# Substitutions in a nanobody against a TfoX/Sxy family protein

The target is a bacterial DNA transformation protein of the TfoX/Sxy family, or possibly one domain of it. The binder is a nanobody (VHH).

Target sequence: MKQSELTQFRNIGKTVAKRLASINIKTFDDLAKVGSATAYQMLSADTGQRLPVCYYLYSLEGALQDRHWDDFSEEEKYQLRVAAGVVS

Starting nanobody: EVQLVESGGRLVRTGGSLRLSCAASGFTDDIYVFGWFRQAPGKEREVVAAIFLDIGNIWHADSVKGRFTISRDNAKNTVYLQMNSLKPEDTAVYYCAAIRYSASRRRNTEYWGQGTQVTVSS

This is the structural model for those sequences.
């Protein structure tokens, strides 16, 4: 079984990597080109439900920046939520 | 530097078809993703379809699969959204977006059009 490139990055496990692969995001450069906010929206659209921001939105941005998903400030988290269209 | 102009939005009846166009101008060599988004009144903006230029992959949201098709003309500066079997719930402002990626900086920049209104009547 071929291991996904994305599981080699912080915050991204096999489940998230498989979901990203199903929308043709298979490499770090694929994710970086789309950005965490757009990738989160694509995954959410496929499930029909709003995905947990910790496991998806912050985790994806953290993978791009090499930061733990919980290391973002509240302002940074807010800006990510705005970009991803999940702010009420 | 990159400018996107949508066109083609109008009023159509349920079951009808419509083709949206997005003309891109400016320096587009580092654009790797074009996408269509939509925003209905009182709702958050949502992604509808995307095309990944480096690998040619195409993605459509499940809500529009089989009805909408994103495509790009061979001249490389125009992206389309063919919308078939339209439903009232497709009523929204449709936005074209382009994503530039700097491999050296490992960061992207998003460019957005002004939007074009699509209204689907019963």
């Amino acid at each position: 079984m071929k291991q996904s490139e994305l599981t080699q990055f912080r915050n991204i496990g096999k489940t998230v990597a498989k979901r990203l692969a199903s929308i043709n995001i298979k490499t770090f450069d694929d994710l970086a080109k789309v950005g965490s906010a757009t990738a989160y929206q694509m995954l959410s659209a496929d499930t029909g439900q709003r995905l947990p921001v910790c496991y998806y939105l912050y985790s994806l941005e953290g993978a791009l920046q090499d930061r733990h998903w919980d290391d973002f400030s509240e302002e940074e988290k807010y800006q990510l939520r705005v970009a991803a269209g999940v702010v009420s | 530097e990159v400018q996107l102009v949508e066109s083609g939005g109008r009023l159509v009846r349920t079951g009808g078809s419509l083709r949206l166009s997005c003309a891109a101008s400016g320096f587009t060599d580092d654009i790797y993703v074009f996408g269509w988004f939509r925003q209905a009144p009182g709702k958050e903006r949502e992604v509808v379809a995307a095309i990944f230029l480096d690998i040619g992959n195409i993605w459509h949201a499940d809500s529009v699969k089989g009805r909408f098709t994103i495509s790009r003309d061979n001249a490389k500066n125009t992206v389309y959204l063919q919308m078939n079997s339209l439903k009232p719930e497709d009523t929204a402002v449709y936005y074209c977006a382009a994503i530039r990626y700097s491999a050296s900086r490992r960061r992207n920049t998003e460019y957005w059009g002004q939007g074009t209104q699509v209204t689907v009547s019963s």

Numbering is sequential along each chain and follows no antibody scheme. The modelled site is mostly helical, taking in target residues I23 to I25, much of the stretch from D30 to R50, and V82 to V87. All structures and outcomes here are in silico predictions, with binding judged by a model's score for the interface.

Each mutant is made from the baseline, the best design so far, and compared with it. The first baseline is the starting nanobody, which the model cannot place reliably on the target.

## 1. I58N

Binder I58, in CDR2, becomes a polar asparagine; its original contacts are unknown. Predicted binding is essentially unchanged, and the baseline stays. The mutant's placement is also uncertain.

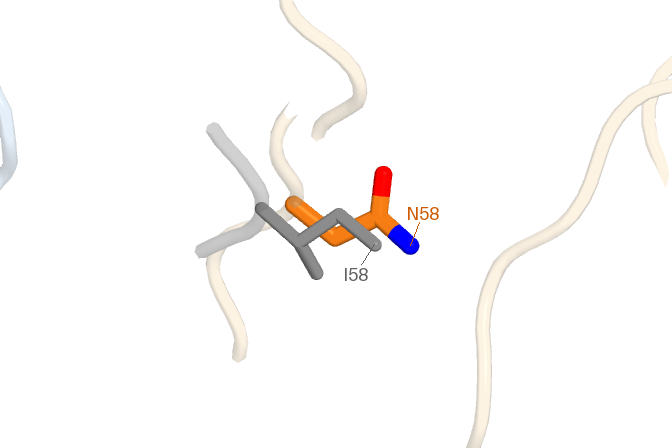
I58N, with the old side chain gray and the new one orange; target residues, blue in other close-ups, are too distant to be drawn. These views use one predicted model apiece and draw its polar contacts as dashes; a bond that most other predictions lack is treated as absent in the text.

## 2. D54W

A bulky tryptophan replaces the acidic CDR2 residue D54, whose partners cannot yet be assigned. The mutant underperforms in silico. Neither structure is reliable enough to show why.

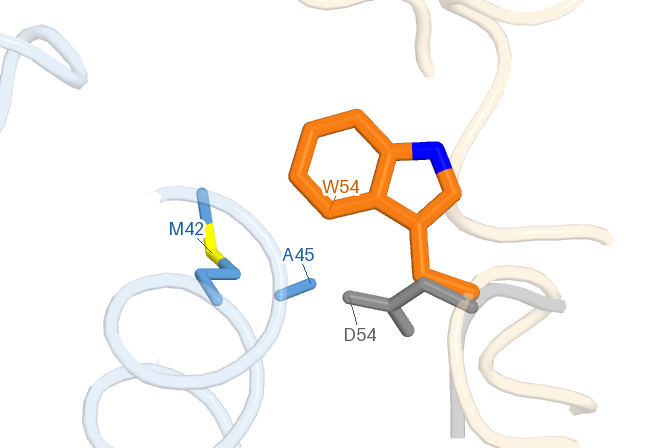
D54W near target M42 and A45, with the old binder laid onto the new pose.

## 3. D54S

The same binder aspartate becomes a small, neutral serine. This is predicted to diminish binding, again without a dependable pose to interpret.

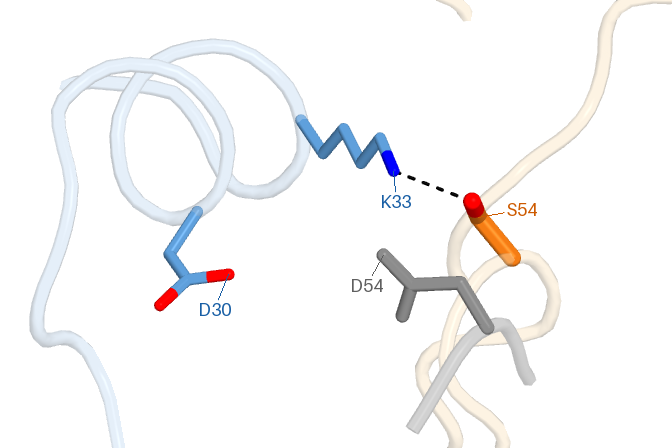
D54S with target D30 and K33.

## 4. Y32N/D54A/R106L

These substitutions remove an aromatic ring from CDR1, a negative charge from CDR2 and a positive charge from CDR3, all without known contacts. The combination is inferior by the score. Its pose remains unresolved, and the individual effects cannot be separated.

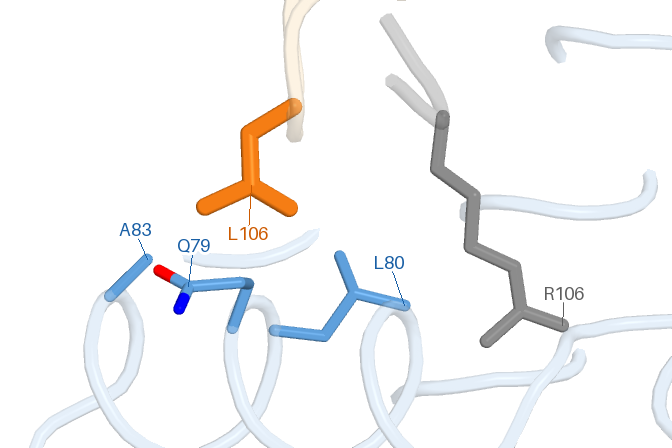
R106L near target Q79, L80 and A83, with the old binder laid onto the new pose.

## 5. E110Q

Binder E110, in CDR3 and likewise without assigned partners, trades its carboxylate for an amide of similar size. The substitution is predicted to boost binding greatly, and the mutant becomes the baseline.

The nanobody now has a well-defined pose, in which Q110 rests against target A83 and hydrogen bonds to its backbone. An amide can donate a hydrogen bond to a backbone carbonyl, whereas a carboxylate cannot and is costly to shield from water. That difference probably underlies the gain.

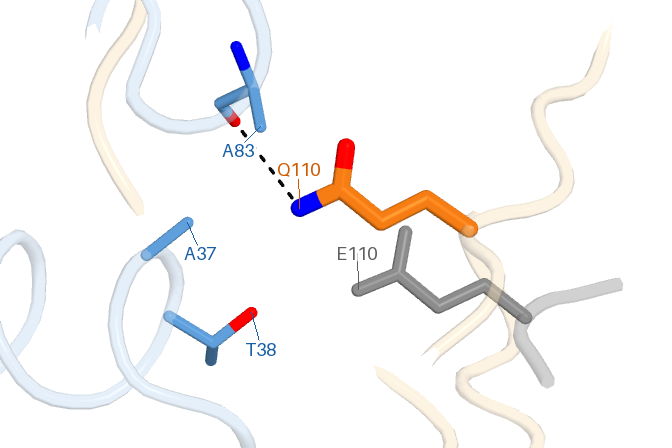
E110Q with target A37, T38 and A83.

## 6. Q110T

Threonine replaces the binder glutamine that bonds to the backbone of target A83. The mutant underperforms in silico, so Q110 stays. T110 makes no consistent contact with the target: it can donate a hydrogen bond, but is probably too short to reach.

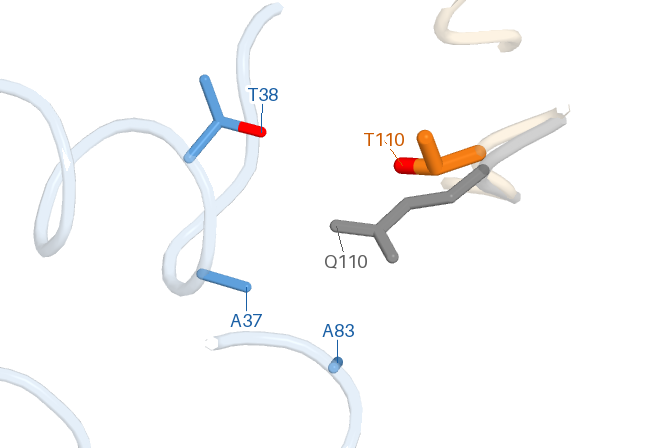
Q110T with target A37, T38 and A83.

## 7. Y32F/D54R/Q110Y

In the baseline, binder Y32 lies against target K33, binder D54 forms a salt bridge with that lysine, and binder Q110 bonds to target A83. Changing all three is predicted to diminish binding sharply.

The model can no longer settle on a pose. Arginine may repel target K33, and tyrosine may fit poorly in the glutamine's place, but neither effect is isolated.

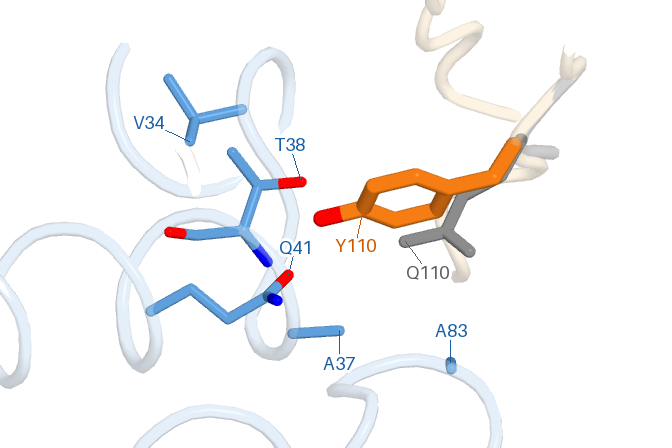
Q110Y laid onto the baseline pose, with target V34, A37, T38, Q41 and A83.

## 8. I55V

Binder I55, a CDR2 residue with no persistent target contact, is shortened by one carbon. The mutant is level with the baseline by the score and is not kept. V55 also stays clear of the target, which likely explains the indifference.

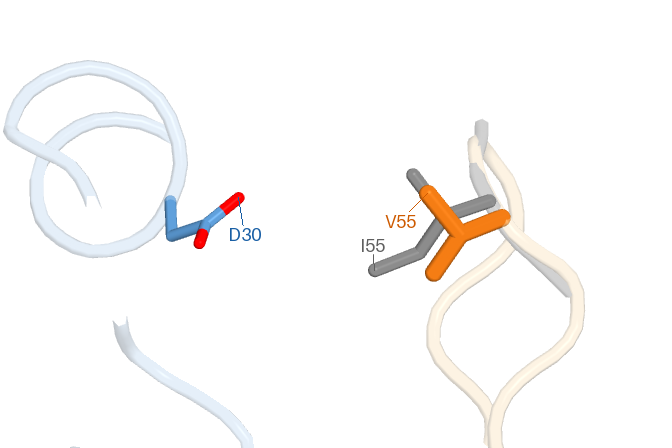
I55V with target D30.

## 9. Y32F/D54N/I55V

I55V now accompanies changes to binder Y32, which touches target K33, and binder D54, which pairs with that lysine's charge. The mutant is inferior by the score.

F32 and N54 both touch target K33, and binder N57 gains contact with target N24, but the salt bridge is gone. Since I55V alone is neutral, the lost charge pair is a plausible cause, although the missing tyrosine hydroxyl could also matter.

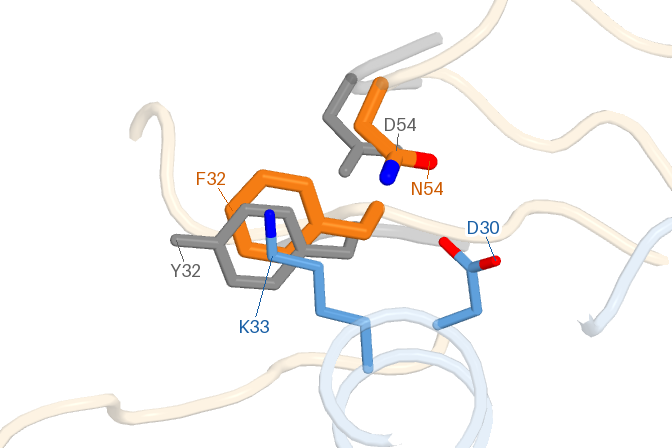
D54N and Y32F with target D30 and K33.

## 10. F52L

Binder F52, in CDR2, sits against the hydrophobic target residues V34 and M42. With leucine in its place, the mutant outperforms the baseline in silico and is carried forward.

L52 keeps those contacts. Nearby, binder D54 now nestles against target K33, and binder I55 reaches target N24 and D30. The smaller side chain seems to let CDR2 settle closer while still covering the hydrophobic patch.

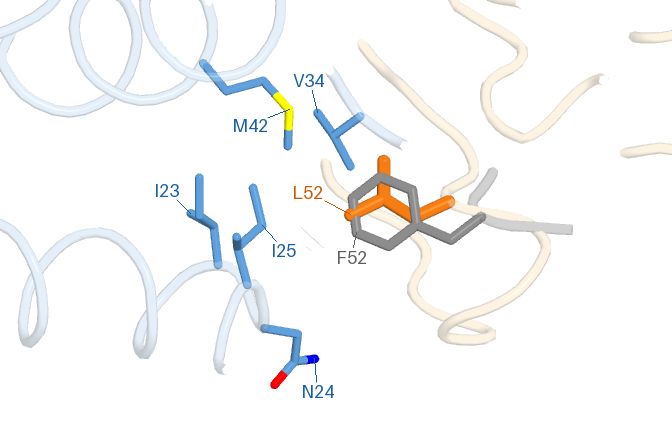
F52L with target I23, N24, I25, V34 and M42.

## 11. W59K

Lysine replaces binder W59, whose ring extends from CDR2 across target I23, M42, A45 and D46. The mutant is far inferior by the score and loses its defined pose. Although lysine could in principle pair with target D46, placing a charge beside the nonpolar I23 and M42 probably costs much more.

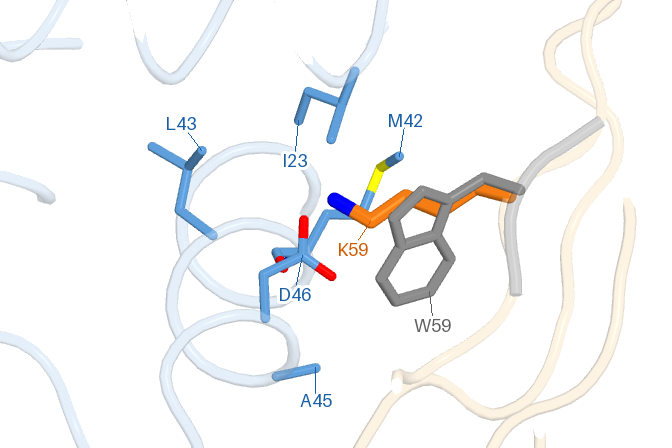
W59K laid onto the baseline pose, with target I23, M42, L43, A45 and D46.

## 12. W59Y

The same tryptophan, spanning target I23, M42, A45 and D46, becomes tyrosine. Predicted binding holds steady, and the baseline keeps W59.

Y59 still covers target I23 and M42, and hydrogen bonds to D46 and the M42 backbone. These bonds may offset lost packing, as Y59 leaves target A45 and binder L52 leaves target M42.

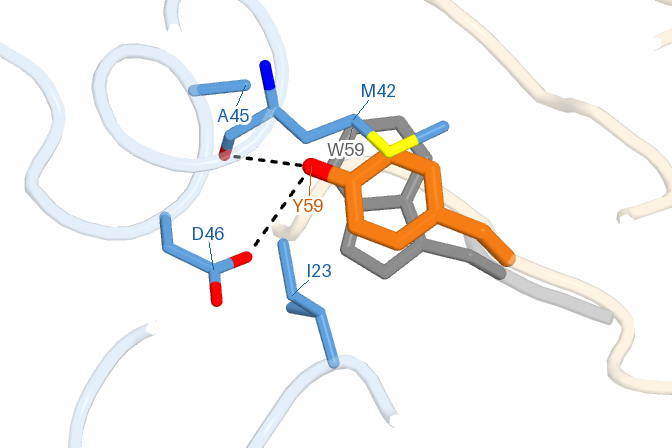
W59Y with target I23, M42, A45 and D46.

## 13. I99Y

Binder I99, in CDR3, only grazes target K33, V34 and T38. A tyrosine here underperforms badly in silico.

Y99 presses on target T38, while binder N108 shifts its hydrogen bond from the backbone of target A32 to that of K33. Framework residue R45 also loses its bond to target A83. The larger ring may be wedging the surfaces out of register.

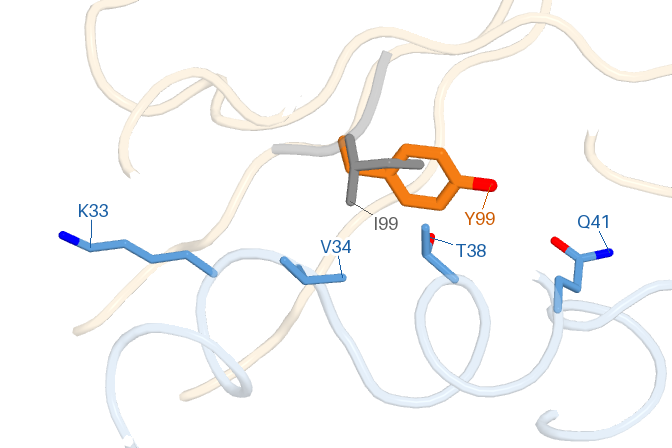
I99Y with target K33, V34, T38 and Q41.

## 14. Y101E

Glutamate replaces the CDR3 residue Y101, which lies against target A32 and K33. This is predicted to diminish binding severely, and no reliable pose remains. The ring likely supplies a broad packing surface that glutamate cannot replace, even with a lysine nearby.

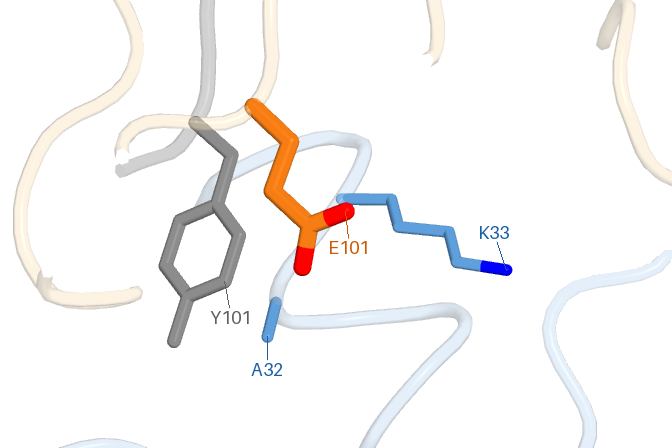
Y101E with target A32 and K33.

## 15. N108W

Binder N108, in CDR3, hydrogen bonds to the backbone of target A32. By the score, the tryptophan mutant is markedly inferior.

W108 touches target G35, A37 and A83 and bonds to target E61, so the new contacts alone do not explain the drop. Possibly the lost backbone bond matters more, or the bulky ring strains the loop.

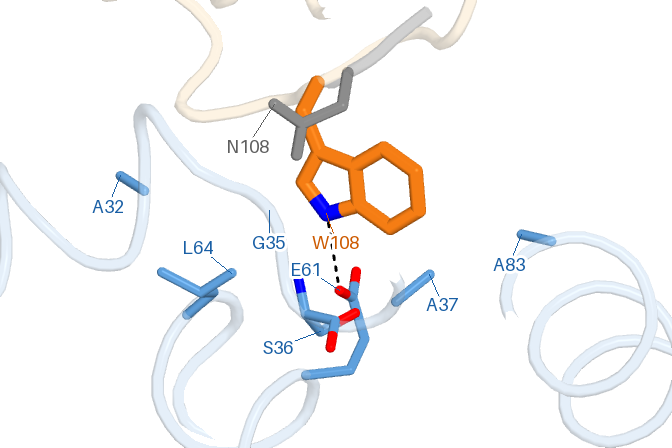
N108W with target A32, G35, A37, E61 and A83 among the residues drawn.

## 16. L52G/I55L/N108I

Binder L52 covers target V34 and M42, binder I55 meets target N24 and D30, and binder N108 bonds to target A32. Substituted together, they give a mutant that underperforms by a wide margin in silico.

Its placement is uncertain. Glycine removes a hydrophobic side chain and isoleucine removes a hydrogen-bonding amide; either could be responsible, and I55L may contribute.

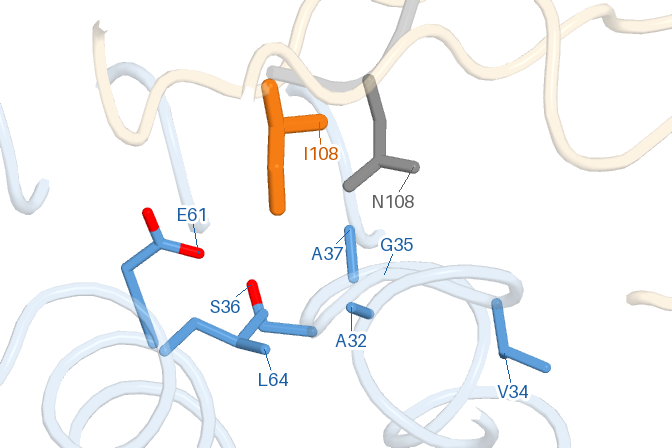
N108I with target A32, V34, G35, S36, A37, E61 and L64.

## 17. L52I

Binder L52, in contact with target V34 and M42, becomes its isomer isoleucine. The substitution is predicted to diminish binding.

I52 retains target V34 but loses M42, and binder I55 parts from target D30. With volume unchanged, shape is the likely cause: isoleucine branches closer to the backbone and puts less bulk at its tip.

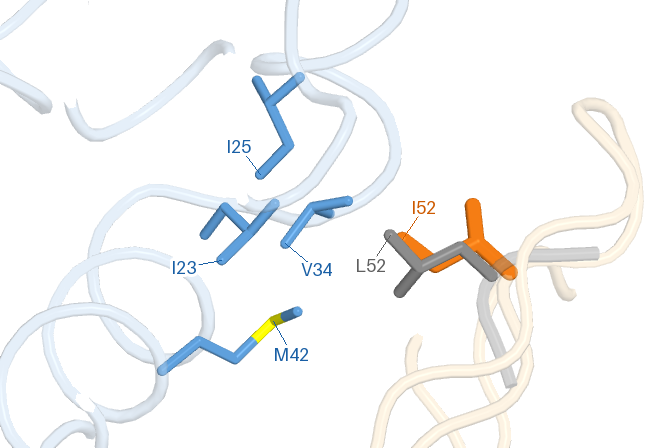
L52I with target I23, I25, V34 and M42.

## 18. Q110F

Phenylalanine replaces binder Q110, the hydrogen-bond partner of target A83. The result is far inferior by the score, with no trustworthy pose. The ring cannot make the backbone bond and may crowd the site. With the glutamate and threonine results, this suggests that the position needs both a donor and the proper reach.

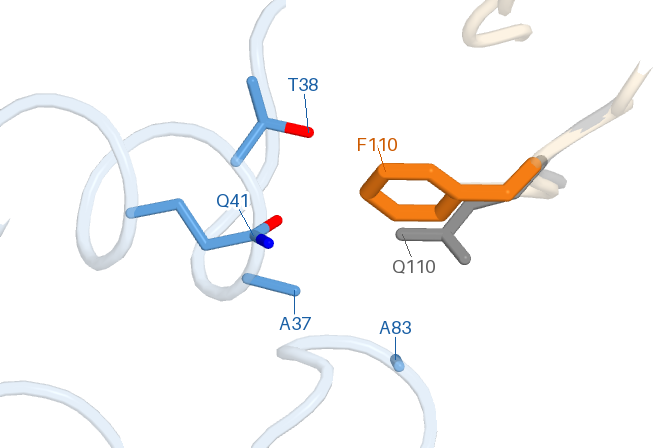
Q110F laid onto the baseline pose, with target A37, T38, Q41 and A83.

## 19. D54H/N57T/W59L

Three CDR2 residues change: D54, salt-bridged to target K33; N57, hydrogen bonded to target N24; and W59, spread over target I23, M42, A45 and D46. The mutant is superior by the score and becomes the baseline.

H54 gives up the salt bridge but stays against target K33 and bonds to target D30. T57 preserves the bond to target N24, and L59 still touches target I23, M42 and D46. Elsewhere, binder V33 meets target T38, binder V47 meets target A45, and binder R45 forms a backbone-to-backbone bond with target G85. Binder I55 leaves target D30, and binder D62 no longer sits near the like charge of target D46.

A smaller residue at position 59 may let the framework seat better, while the histidine's bond may compensate for the salt bridge. No single substitution can be given the credit.

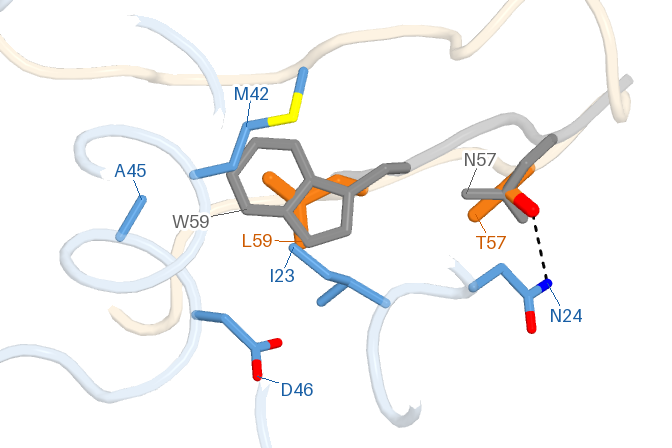
W59L and N57T with target I23, N24, M42, A45 and D46.

## What the predictions favor

The best design overall is F52L/D54H/N57T/W59L/E110Q. It far outperforms the starting nanobody in silico, and its interface is modelled with confidence.

Its sequence: EVQLVESGGRLVRTGGSLRLSCAASGFTDDIYVFGWFRQAPGKEREVVAAILLHIGTILHADSVKGRFTISRDNAKNTVYLQMNSLKPEDTAVYYCAAIRYSASRRRNTQYWGQGTQVTVSS

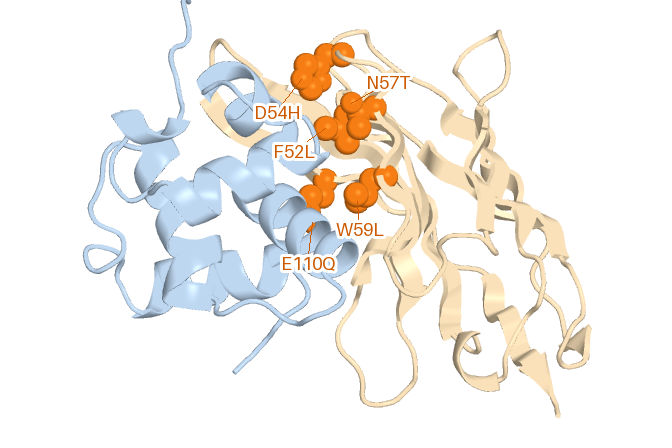
The whole final complex, with the target pale blue, the binder pale orange and side chains that differ from the start as orange spheres.

In CDR3, the predictions favor neutral amides that bond to the target's backbone: Q110 at target A83, and N108 at target A32 and K33. The aromatic Y101 lies over that same A32 and K33 segment, with Y32 of CDR1 also against the lysine. Beside target T38, binder position 99 does much better with isoleucine than with tyrosine.

The hydrophobic patch around target M42 favors nonpolar cover. Leucine is the best residue tried at binder position 52, while position 59 accepts tryptophan, tyrosine or, in combination, leucine. At the polar rim, binder H54 and T57 bond to target D30 and N24, respectively, so a salt bridge to target K33 appears dispensable in that setting.

The framework also takes part, though no substitution tests it. Binder F37, V47 and A61 cover the target helix from Q41 to A45, and binder R45 bonds to the target backbone at A83 and G85. Binder E44 pairs with target R50, and binder K65 with target D46.

The predictions disfavor large rings at binder positions 99, 108 and 110, an acidic or short side chain at 110, and branching next to the backbone at 52. They also argue against trading the packing residues at 59 and 101 for charged ones, even when the target offers an opposite charge nearby.